# Designing an antibody against a molybdopterin synthase sulfur carrier

The target was the molybdopterin synthase sulfur carrier subunit from Bacteroidota: MKSFKILTFGITREITGQSPLIFESDAANVSELKSALMQQFPALKDLKSLAISVNQQYAEDFDKLETKDEIALIPPVAGG

The starting binder was an antibody Fv: VH: EVTLKESGPALVKPTQTLTLTCTFSGFKLKHPLESLGWIRQPPGKALEWLANINGNDKKYYNPSLKNRLTISKDTSKNQVVLTMTNMDPVDTATYYCARKTYIAFSVWGQGTMVTVSS VL: DIQMTQSPSSLSASVGDRVTITCLASEDIDWNLAWYQQKPGKAPKLLIYAADTLQSGVPSRFSGSGSGTDYTLTISSLQPEDFATYYCQQNYGKVITFGGGTKVEIK

The site included two aromatic target residues, Phe9 and Tyr58, a strand surface bearing Ala51, Ser53 and Ile74, and the tail from Pro75 to Gly80. Binder residues carry H: for heavy chain or L: for light chain, numbered sequentially along each, and unprefixed residues belong to the target. Initially, H:His31, H:Leu33 and H:Glu34 gathered around Tyr58, while H:Tyr102, L:Tyr49 and L:Ala50 met Phe9. H:Tyr60 and H:Lys100 lay against the tail.

All structures and outcomes here are a model's predictions, plausible but untested by experiment. Each design was compared with the baseline, the best design up to that point.

## Design 1: L:Gly93

Mutating L:glycine 93 to serine left the ranking about the same. The glycine had grazed Ala78 and Gly79, and serine grazed only Gly79, with no evident partner for its hydroxyl.

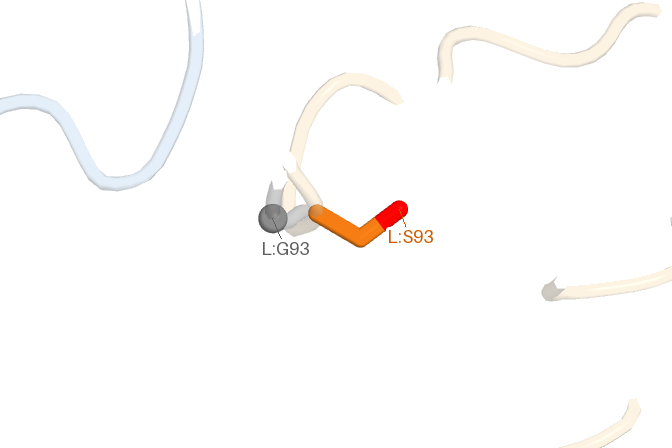
L:glycine 93 to serine, with the old binder laid onto the new pose, the old residue gray, the new orange, and no target residue (otherwise blue) near enough to draw. Each close-up shows one of several predicted models, with close polar atoms joined by dashes; only those that persist from model to model count as bonds in the text.

## Design 2: H:Lys100

Changing H:lysine 100 to aspartate was predicted to weaken binding. Lysine had rested against Gly80, whereas the variant could not be placed reliably. An acid may have been unwelcome near the target's terminal carboxylate, though that was only an inference.

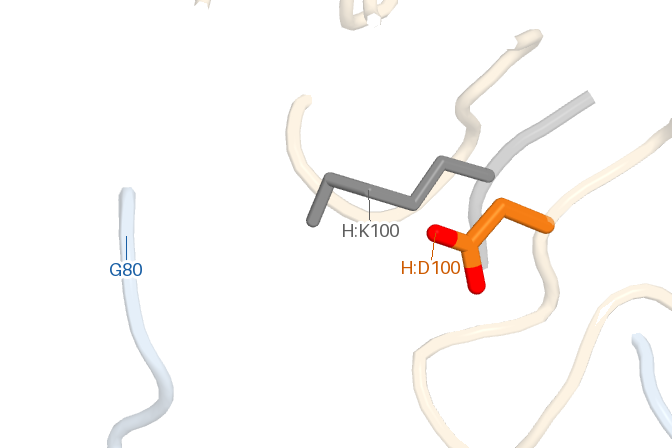
H:lysine 100 to aspartate, beside Gly80.

## Design 3: H:Ile103

Predicted affinity hardly moved on trimming H:isoleucine 103 to alanine. A faint contact with Val77 disappeared, suggesting that the larger side chain had contributed little.

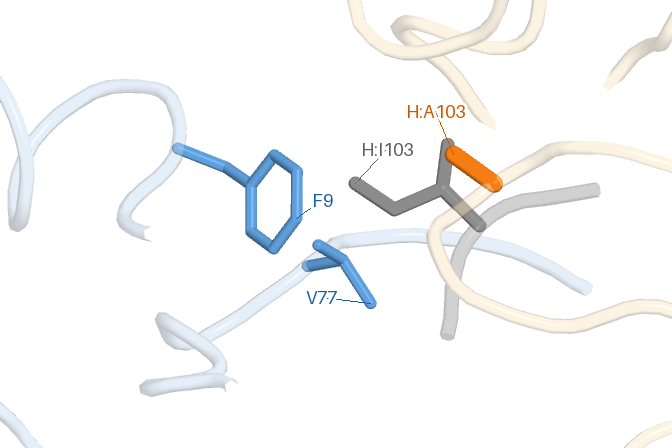
H:isoleucine 103 to alanine, with Phe9 and Val77.

## Design 4: L:Lys94

The mutation of L:lysine 94 to glutamine ranked about level with the baseline. Lysine had lain against Gly79, but the variant's placement was uncertain, so contacts could not explain the tie.

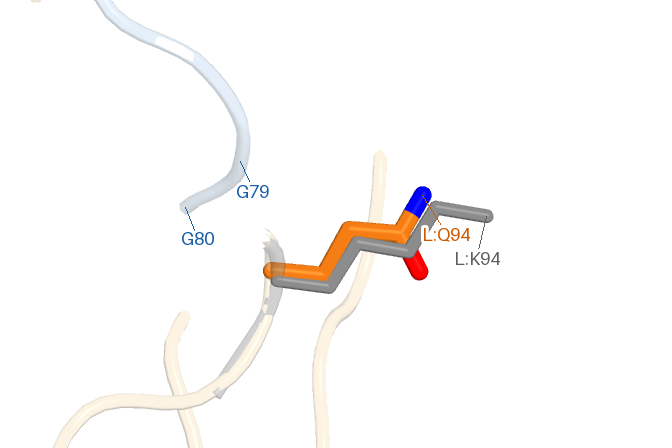
L:lysine 94 to glutamine, laid onto the earlier pose near Gly79 and Gly80.

## Design 5: H:Thr101

Going from H:threonine 101 to serine made little predicted difference. Threonine had no consistent target contact, and the smaller serine only skimmed Gln56 and Tyr58.

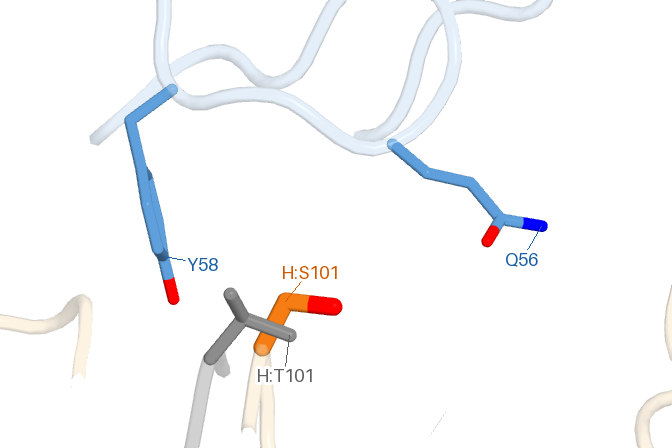
H:threonine 101 to serine, near Gln56 and Tyr58.

## Design 6: L:Ala50 and L:Gly93

Together, L:alanine 50 to leucine and L:glycine 93 to alanine left predicted binding essentially unchanged. L:Leu50 sat against Phe9 as its predecessor had, and L:Ala93 remained at the fringe of Ala78 and Gly79. The added bulk found no new partners.

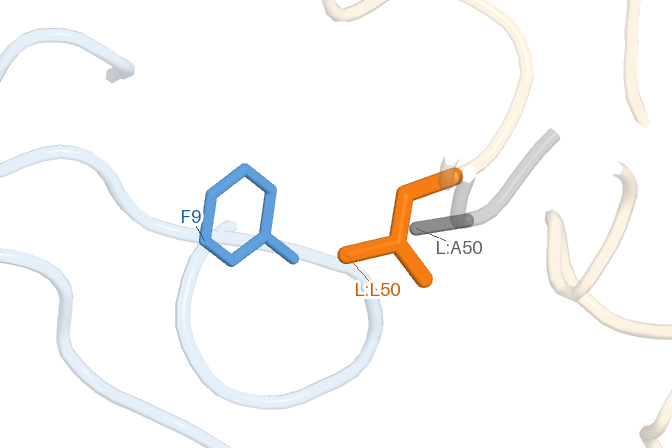
L:alanine 50 to leucine, beside Phe9.

## Design 7: H:Lys100

Swapping H:lysine 100 to tyrosine produced a near tie. Instead of resting on Gly80, tyrosine leaned on Gly79 and hydrogen-bonded to the Ala78 backbone. H:Asn52 gained a hydrogen bond to the Gly79 backbone but lost its packing against Gly80. One grip on the tail had apparently replaced a comparable one.

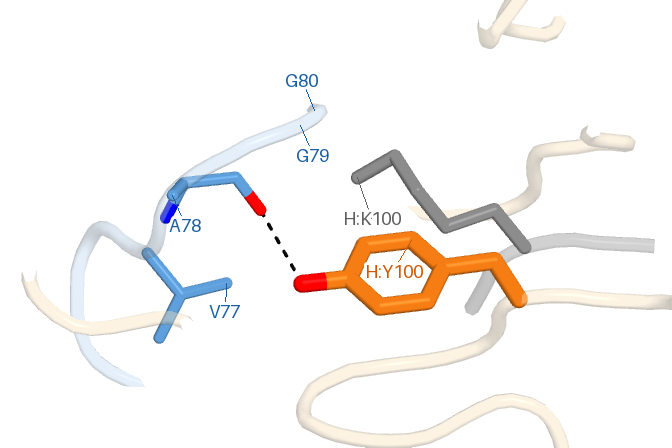
H:lysine 100 to tyrosine, along Val77 to Gly80.

## Design 8: L:Gly93

The ranking held steady after changing L:glycine 93 to threonine. Even this branched residue only brushed Ala78 and Gly79, as expected of a peripheral position.

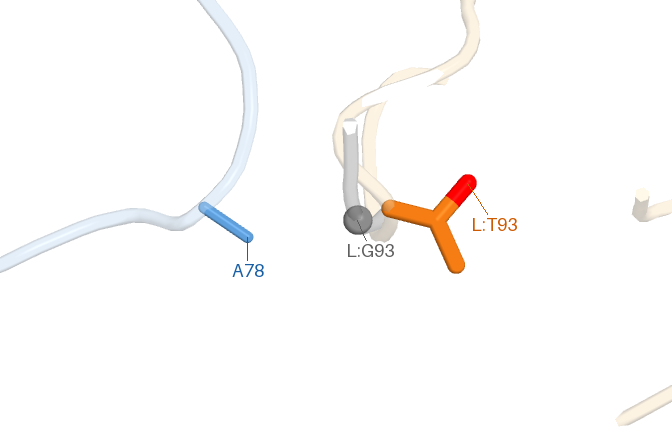
L:glycine 93 to threonine near Ala78, with the old binder laid onto the new pose.

## Design 9: H:Tyr60 and L:Asp52

Combining H:tyrosine 60 to valine with L:aspartate 52 to lysine decreased predicted affinity. The tyrosine had covered Gly79 and Gly80, and the aspartate had formed a salt bridge with Arg13. Removing the ring or putting like charges together could each have hurt, but the variant had no dependable pose and the effects were not separated.

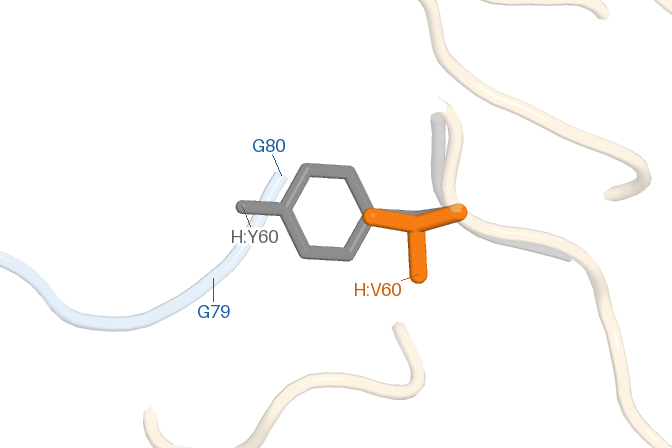
H:tyrosine 60 to valine, laid onto the earlier pose beside Gly79 and Gly80.

## Design 10: H:Leu33 and H:Thr101

With H:leucine 33 to lysine and H:threonine 101 to valine, the design was predicted to bind far more tightly, and both mutations entered the baseline.

Leucine had simply rested on Tyr58. Lysine kept that contact, reached Ala51, and hydrogen-bonded to Ser49 and the Pro75 backbone. Its long hydrocarbon stem and amino tip seemed suited to a nonpolar surface bordered by oxygen atoms. Valine, with a methyl in place of threonine's hydroxyl, settled against Tyr58.

Elsewhere, H:Tyr102 gave up its packing and hydrogen bond at Ser53 for contact with Pro75 and Val77, and L:Thr53 met Phe9. Neither mutation could be credited alone.

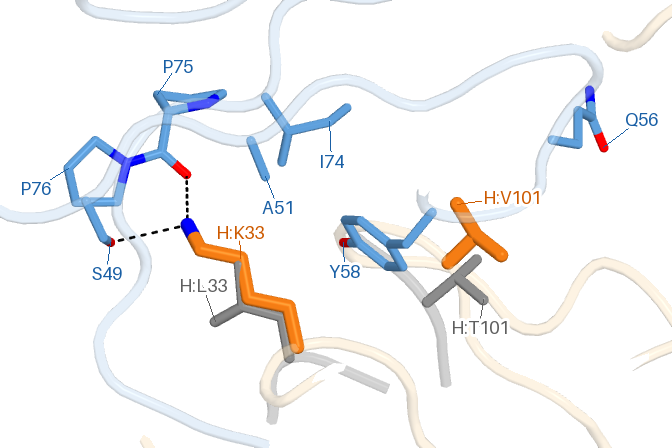
H:leucine 33 to lysine and H:threonine 101 to valine, among Ser49, Ala51, Tyr58 and Pro75.

## Design 11: H:Tyr102

Changing H:tyrosine 102 to histidine ranked lower than the new baseline. Tyrosine had spanned Phe9, Ile74, Pro75 and Val77, with its backbone hydrogen-bonded to Tyr58. Histidine retained Ile74 and hydrogen-bonded to Ser53, while L:Thr53 lost its hold on Phe9. The smaller, more polar ring probably covered this hydrophobic patch less well.

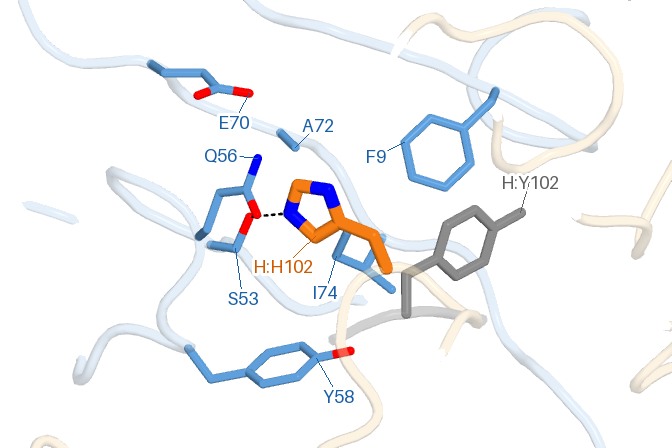
H:tyrosine 102 to histidine, with Phe9, Ser53, Tyr58 and Ile74.

## Design 12: L:Lys94

No appreciable change in rank followed L:lysine 94 to methionine. In this baseline lysine only skirted Ala78 and Gly79, and methionine scarcely reached Gly79, so the charge seemed dispensable. H:Lys33 added packing against Ser49 without evident benefit.

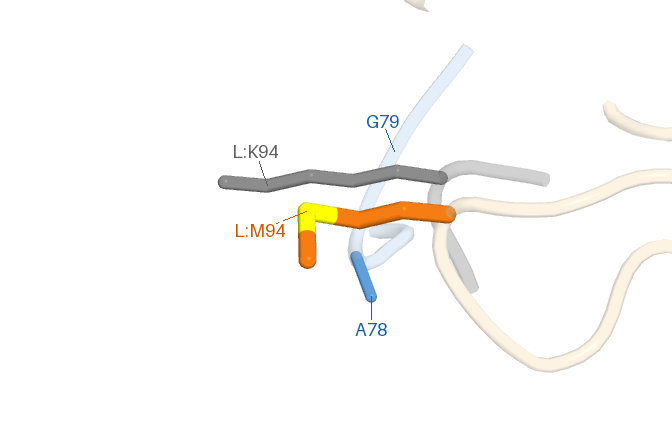
L:lysine 94 to methionine, near Ala78 and Gly79.

## Design 13: L:Tyr49

The framework mutation L:tyrosine 49 to phenylalanine was predicted to weaken binding. Both rings lay against Phe9, but H:Tyr102 left Pro75 and Val77 for Ser53 and Ala72, regaining its Ser53 hydrogen bond. The missing hydroxyl may therefore have mattered indirectly, through the seating of the heavy-chain loop.

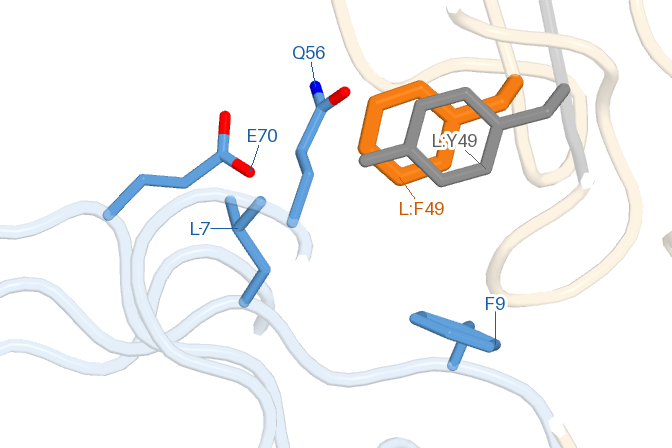
L:tyrosine 49 to phenylalanine, with Leu7, Phe9, Gln56 and Glu70.

## Design 14: H:Tyr60

Mutating H:tyrosine 60 to leucine decreased predicted affinity. Contact with Gly79 and Gly80 vanished, and nothing lasting replaced it. Glycines expose their backbone, which a broad, flat ring could plausibly cover better than a shorter, branched side chain.

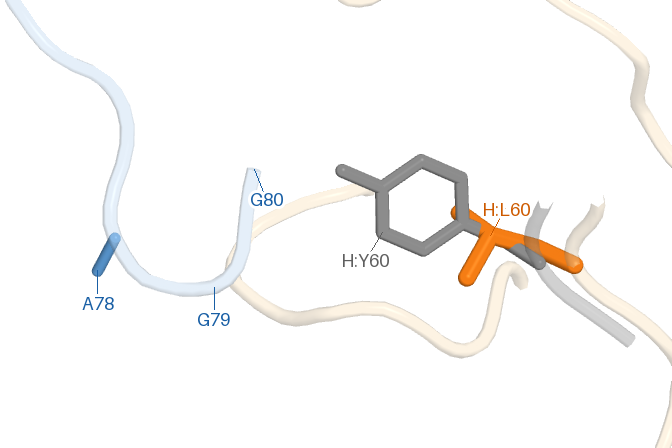
H:tyrosine 60 to leucine, beside Ala78, Gly79 and Gly80.

## Design 15: H:His31

The design carrying H:histidine 31 to tyrosine ranked lower. Tyrosine kept the Tyr58 contact and added packing and a hydrogen bond with Glu60, which also formed a salt bridge with H:Lys30. H:Lys33 gained a backbone hydrogen bond to Tyr58 but slipped off Ala51. That loss might have mattered, though the contacts did not clearly explain the result.

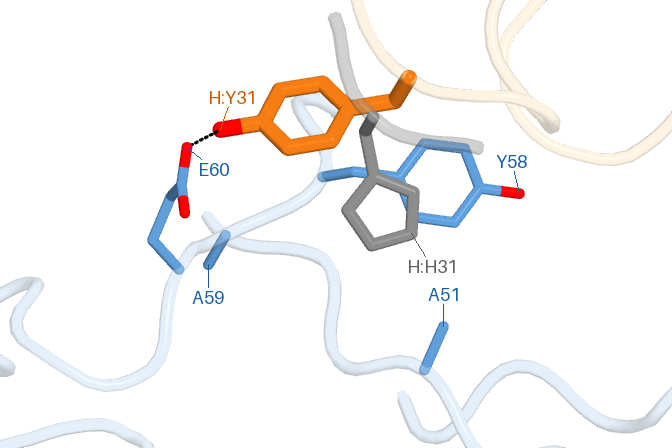
H:histidine 31 to tyrosine, with Ala51, Tyr58, Ala59 and Glu60.

## Design 16: H:Val101

Enlarging H:valine 101 to phenylalanine greatly increased predicted affinity, and this design became the baseline. Valine had met only Tyr58, whereas the ring extended across Ser53, Gln56, Tyr58 and Ile74. H:Lys33 also gained packing against Ser49 and Ile74. Phenylalanine appeared to fill space that threonine, serine and valine had all left open.

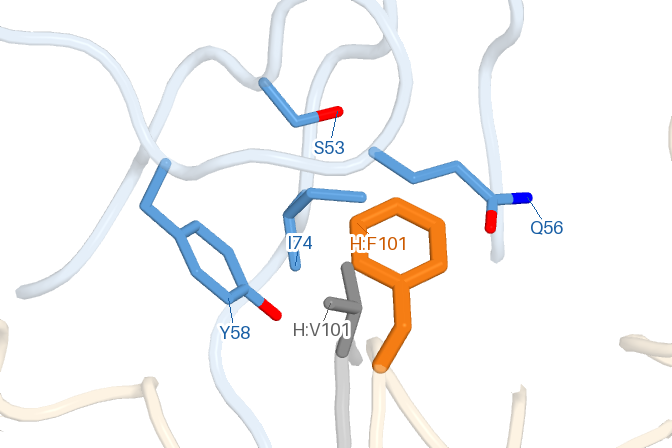
H:valine 101 to phenylalanine, among Ser53, Gln56, Tyr58 and Ile74.

## Design 17: H:Glu34 and L:Thr53

After H:glutamate 34 to tyrosine and L:threonine 53 to valine, the design was predicted to bind more weakly. H:Tyr34 stayed against Tyr58 and hydrogen-bonded to its backbone and to Gln57, which H:Arg99 also reached with a hydrogen bond. However, L:Val53 only brushed Leu7, Phe9 and Arg13, where threonine had pressed against Phe9, and H:Lys33 lost Ile74. Looser packing may have outweighed the new bonds, but neither mutation was tested alone.

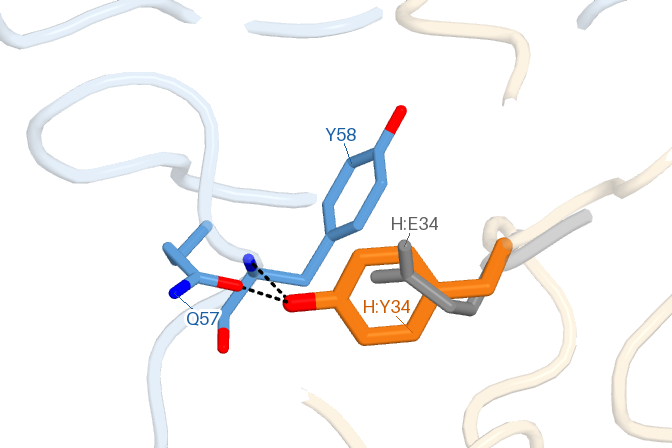
H:glutamate 34 to tyrosine, beside Gln57 and Tyr58.

## Design 18: H:Tyr102 and L:Gln55

Pairing H:tyrosine 102 to histidine with L:glutamine 55 to glutamate ranked far lower. Histidine kept most of tyrosine's contacts but lost Val77, and H:Lys33 lost a hydrogen bond to Ser49. L:Glu55 preserved glutamine's hydrogen bond to Gln56 while adding a charge. Design 11 suggested that histidine contributed to the drop, although its share remained unclear.

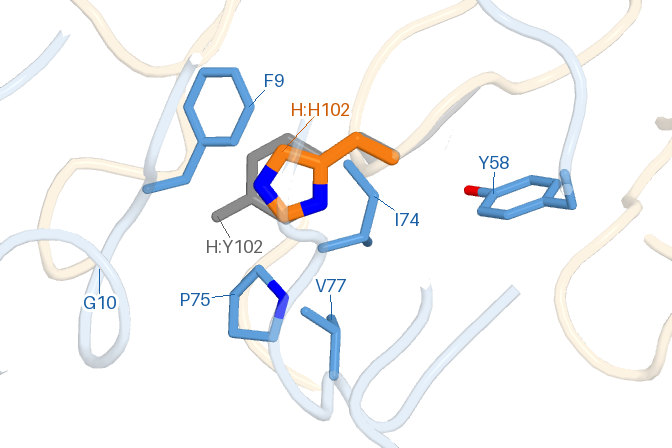
H:tyrosine 102 to histidine, with Phe9, Tyr58, Ile74, Pro75 and Val77.

## What the predictions favored

Design 16 was the best overall, ranking far higher than the start and carrying H:Lys33, H:Phe101 and an unchanged light chain.

Its sequence was: VH: EVTLKESGPALVKPTQTLTLTCTFSGFKLKHPKESLGWIRQPPGKALEWLANINGNDKKYYNPSLKNRLTISKDTSKNQVVLTMTNMDPVDTATYYCARKFYIAFSVWGQGTMVTVSS VL: DIQMTQSPSSLSASVGDRVTITCLASEDIDWNLAWYQQKPGKAPKLLIYAADTLQSGVPSRFSGSGSGTDYTLTISSLQPEDFATYYCQQNYGKVITFGGGTKVEIK

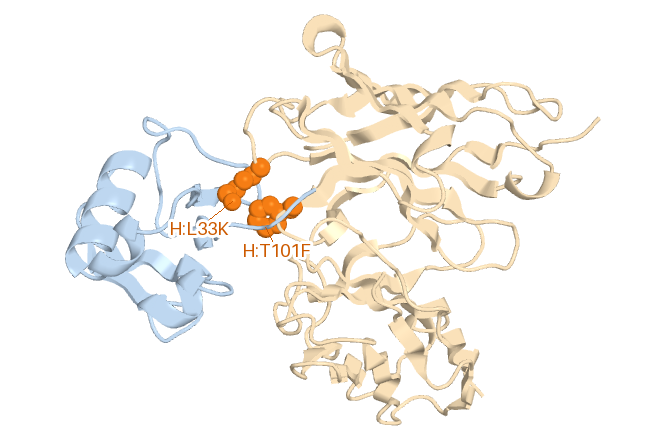
The final complex, with the target pale blue, the binder pale orange, and side chains that differ from the start as orange spheres.

The predictions favored large aromatic residues at the center: H:Phe101 against Tyr58 and Ile74, and H:Tyr102 stretching from Phe9 to Pro75 and Val77. Beside them, the best designs had a long hydrogen-bond donor, H:Lys33, reaching Ser49 and the Pro75 backbone, although its contribution was never isolated.

Around that center, the model preferred H:Tyr60 over the terminal glycines, L:Tyr49 with its hydroxyl intact beside Phe9, and H:His31 beside Tyr58. Keeping H:Glu34, L:Thr53, L:Gln55 and the L:Asp52 salt bridge to Arg13 was supported only by paired mutations. L:Gly93, L:Lys94 and H:Ile103 tolerated the changes tried.

The predictions argued against aspartate in place of H:Lys100, histidine in place of H:Tyr102, and aliphatic replacements for H:Tyr60. Extra hydrogen bonds did not raise the ranking when they came at the expense of packing around Phe9, Ala51, Ile74 and Pro75.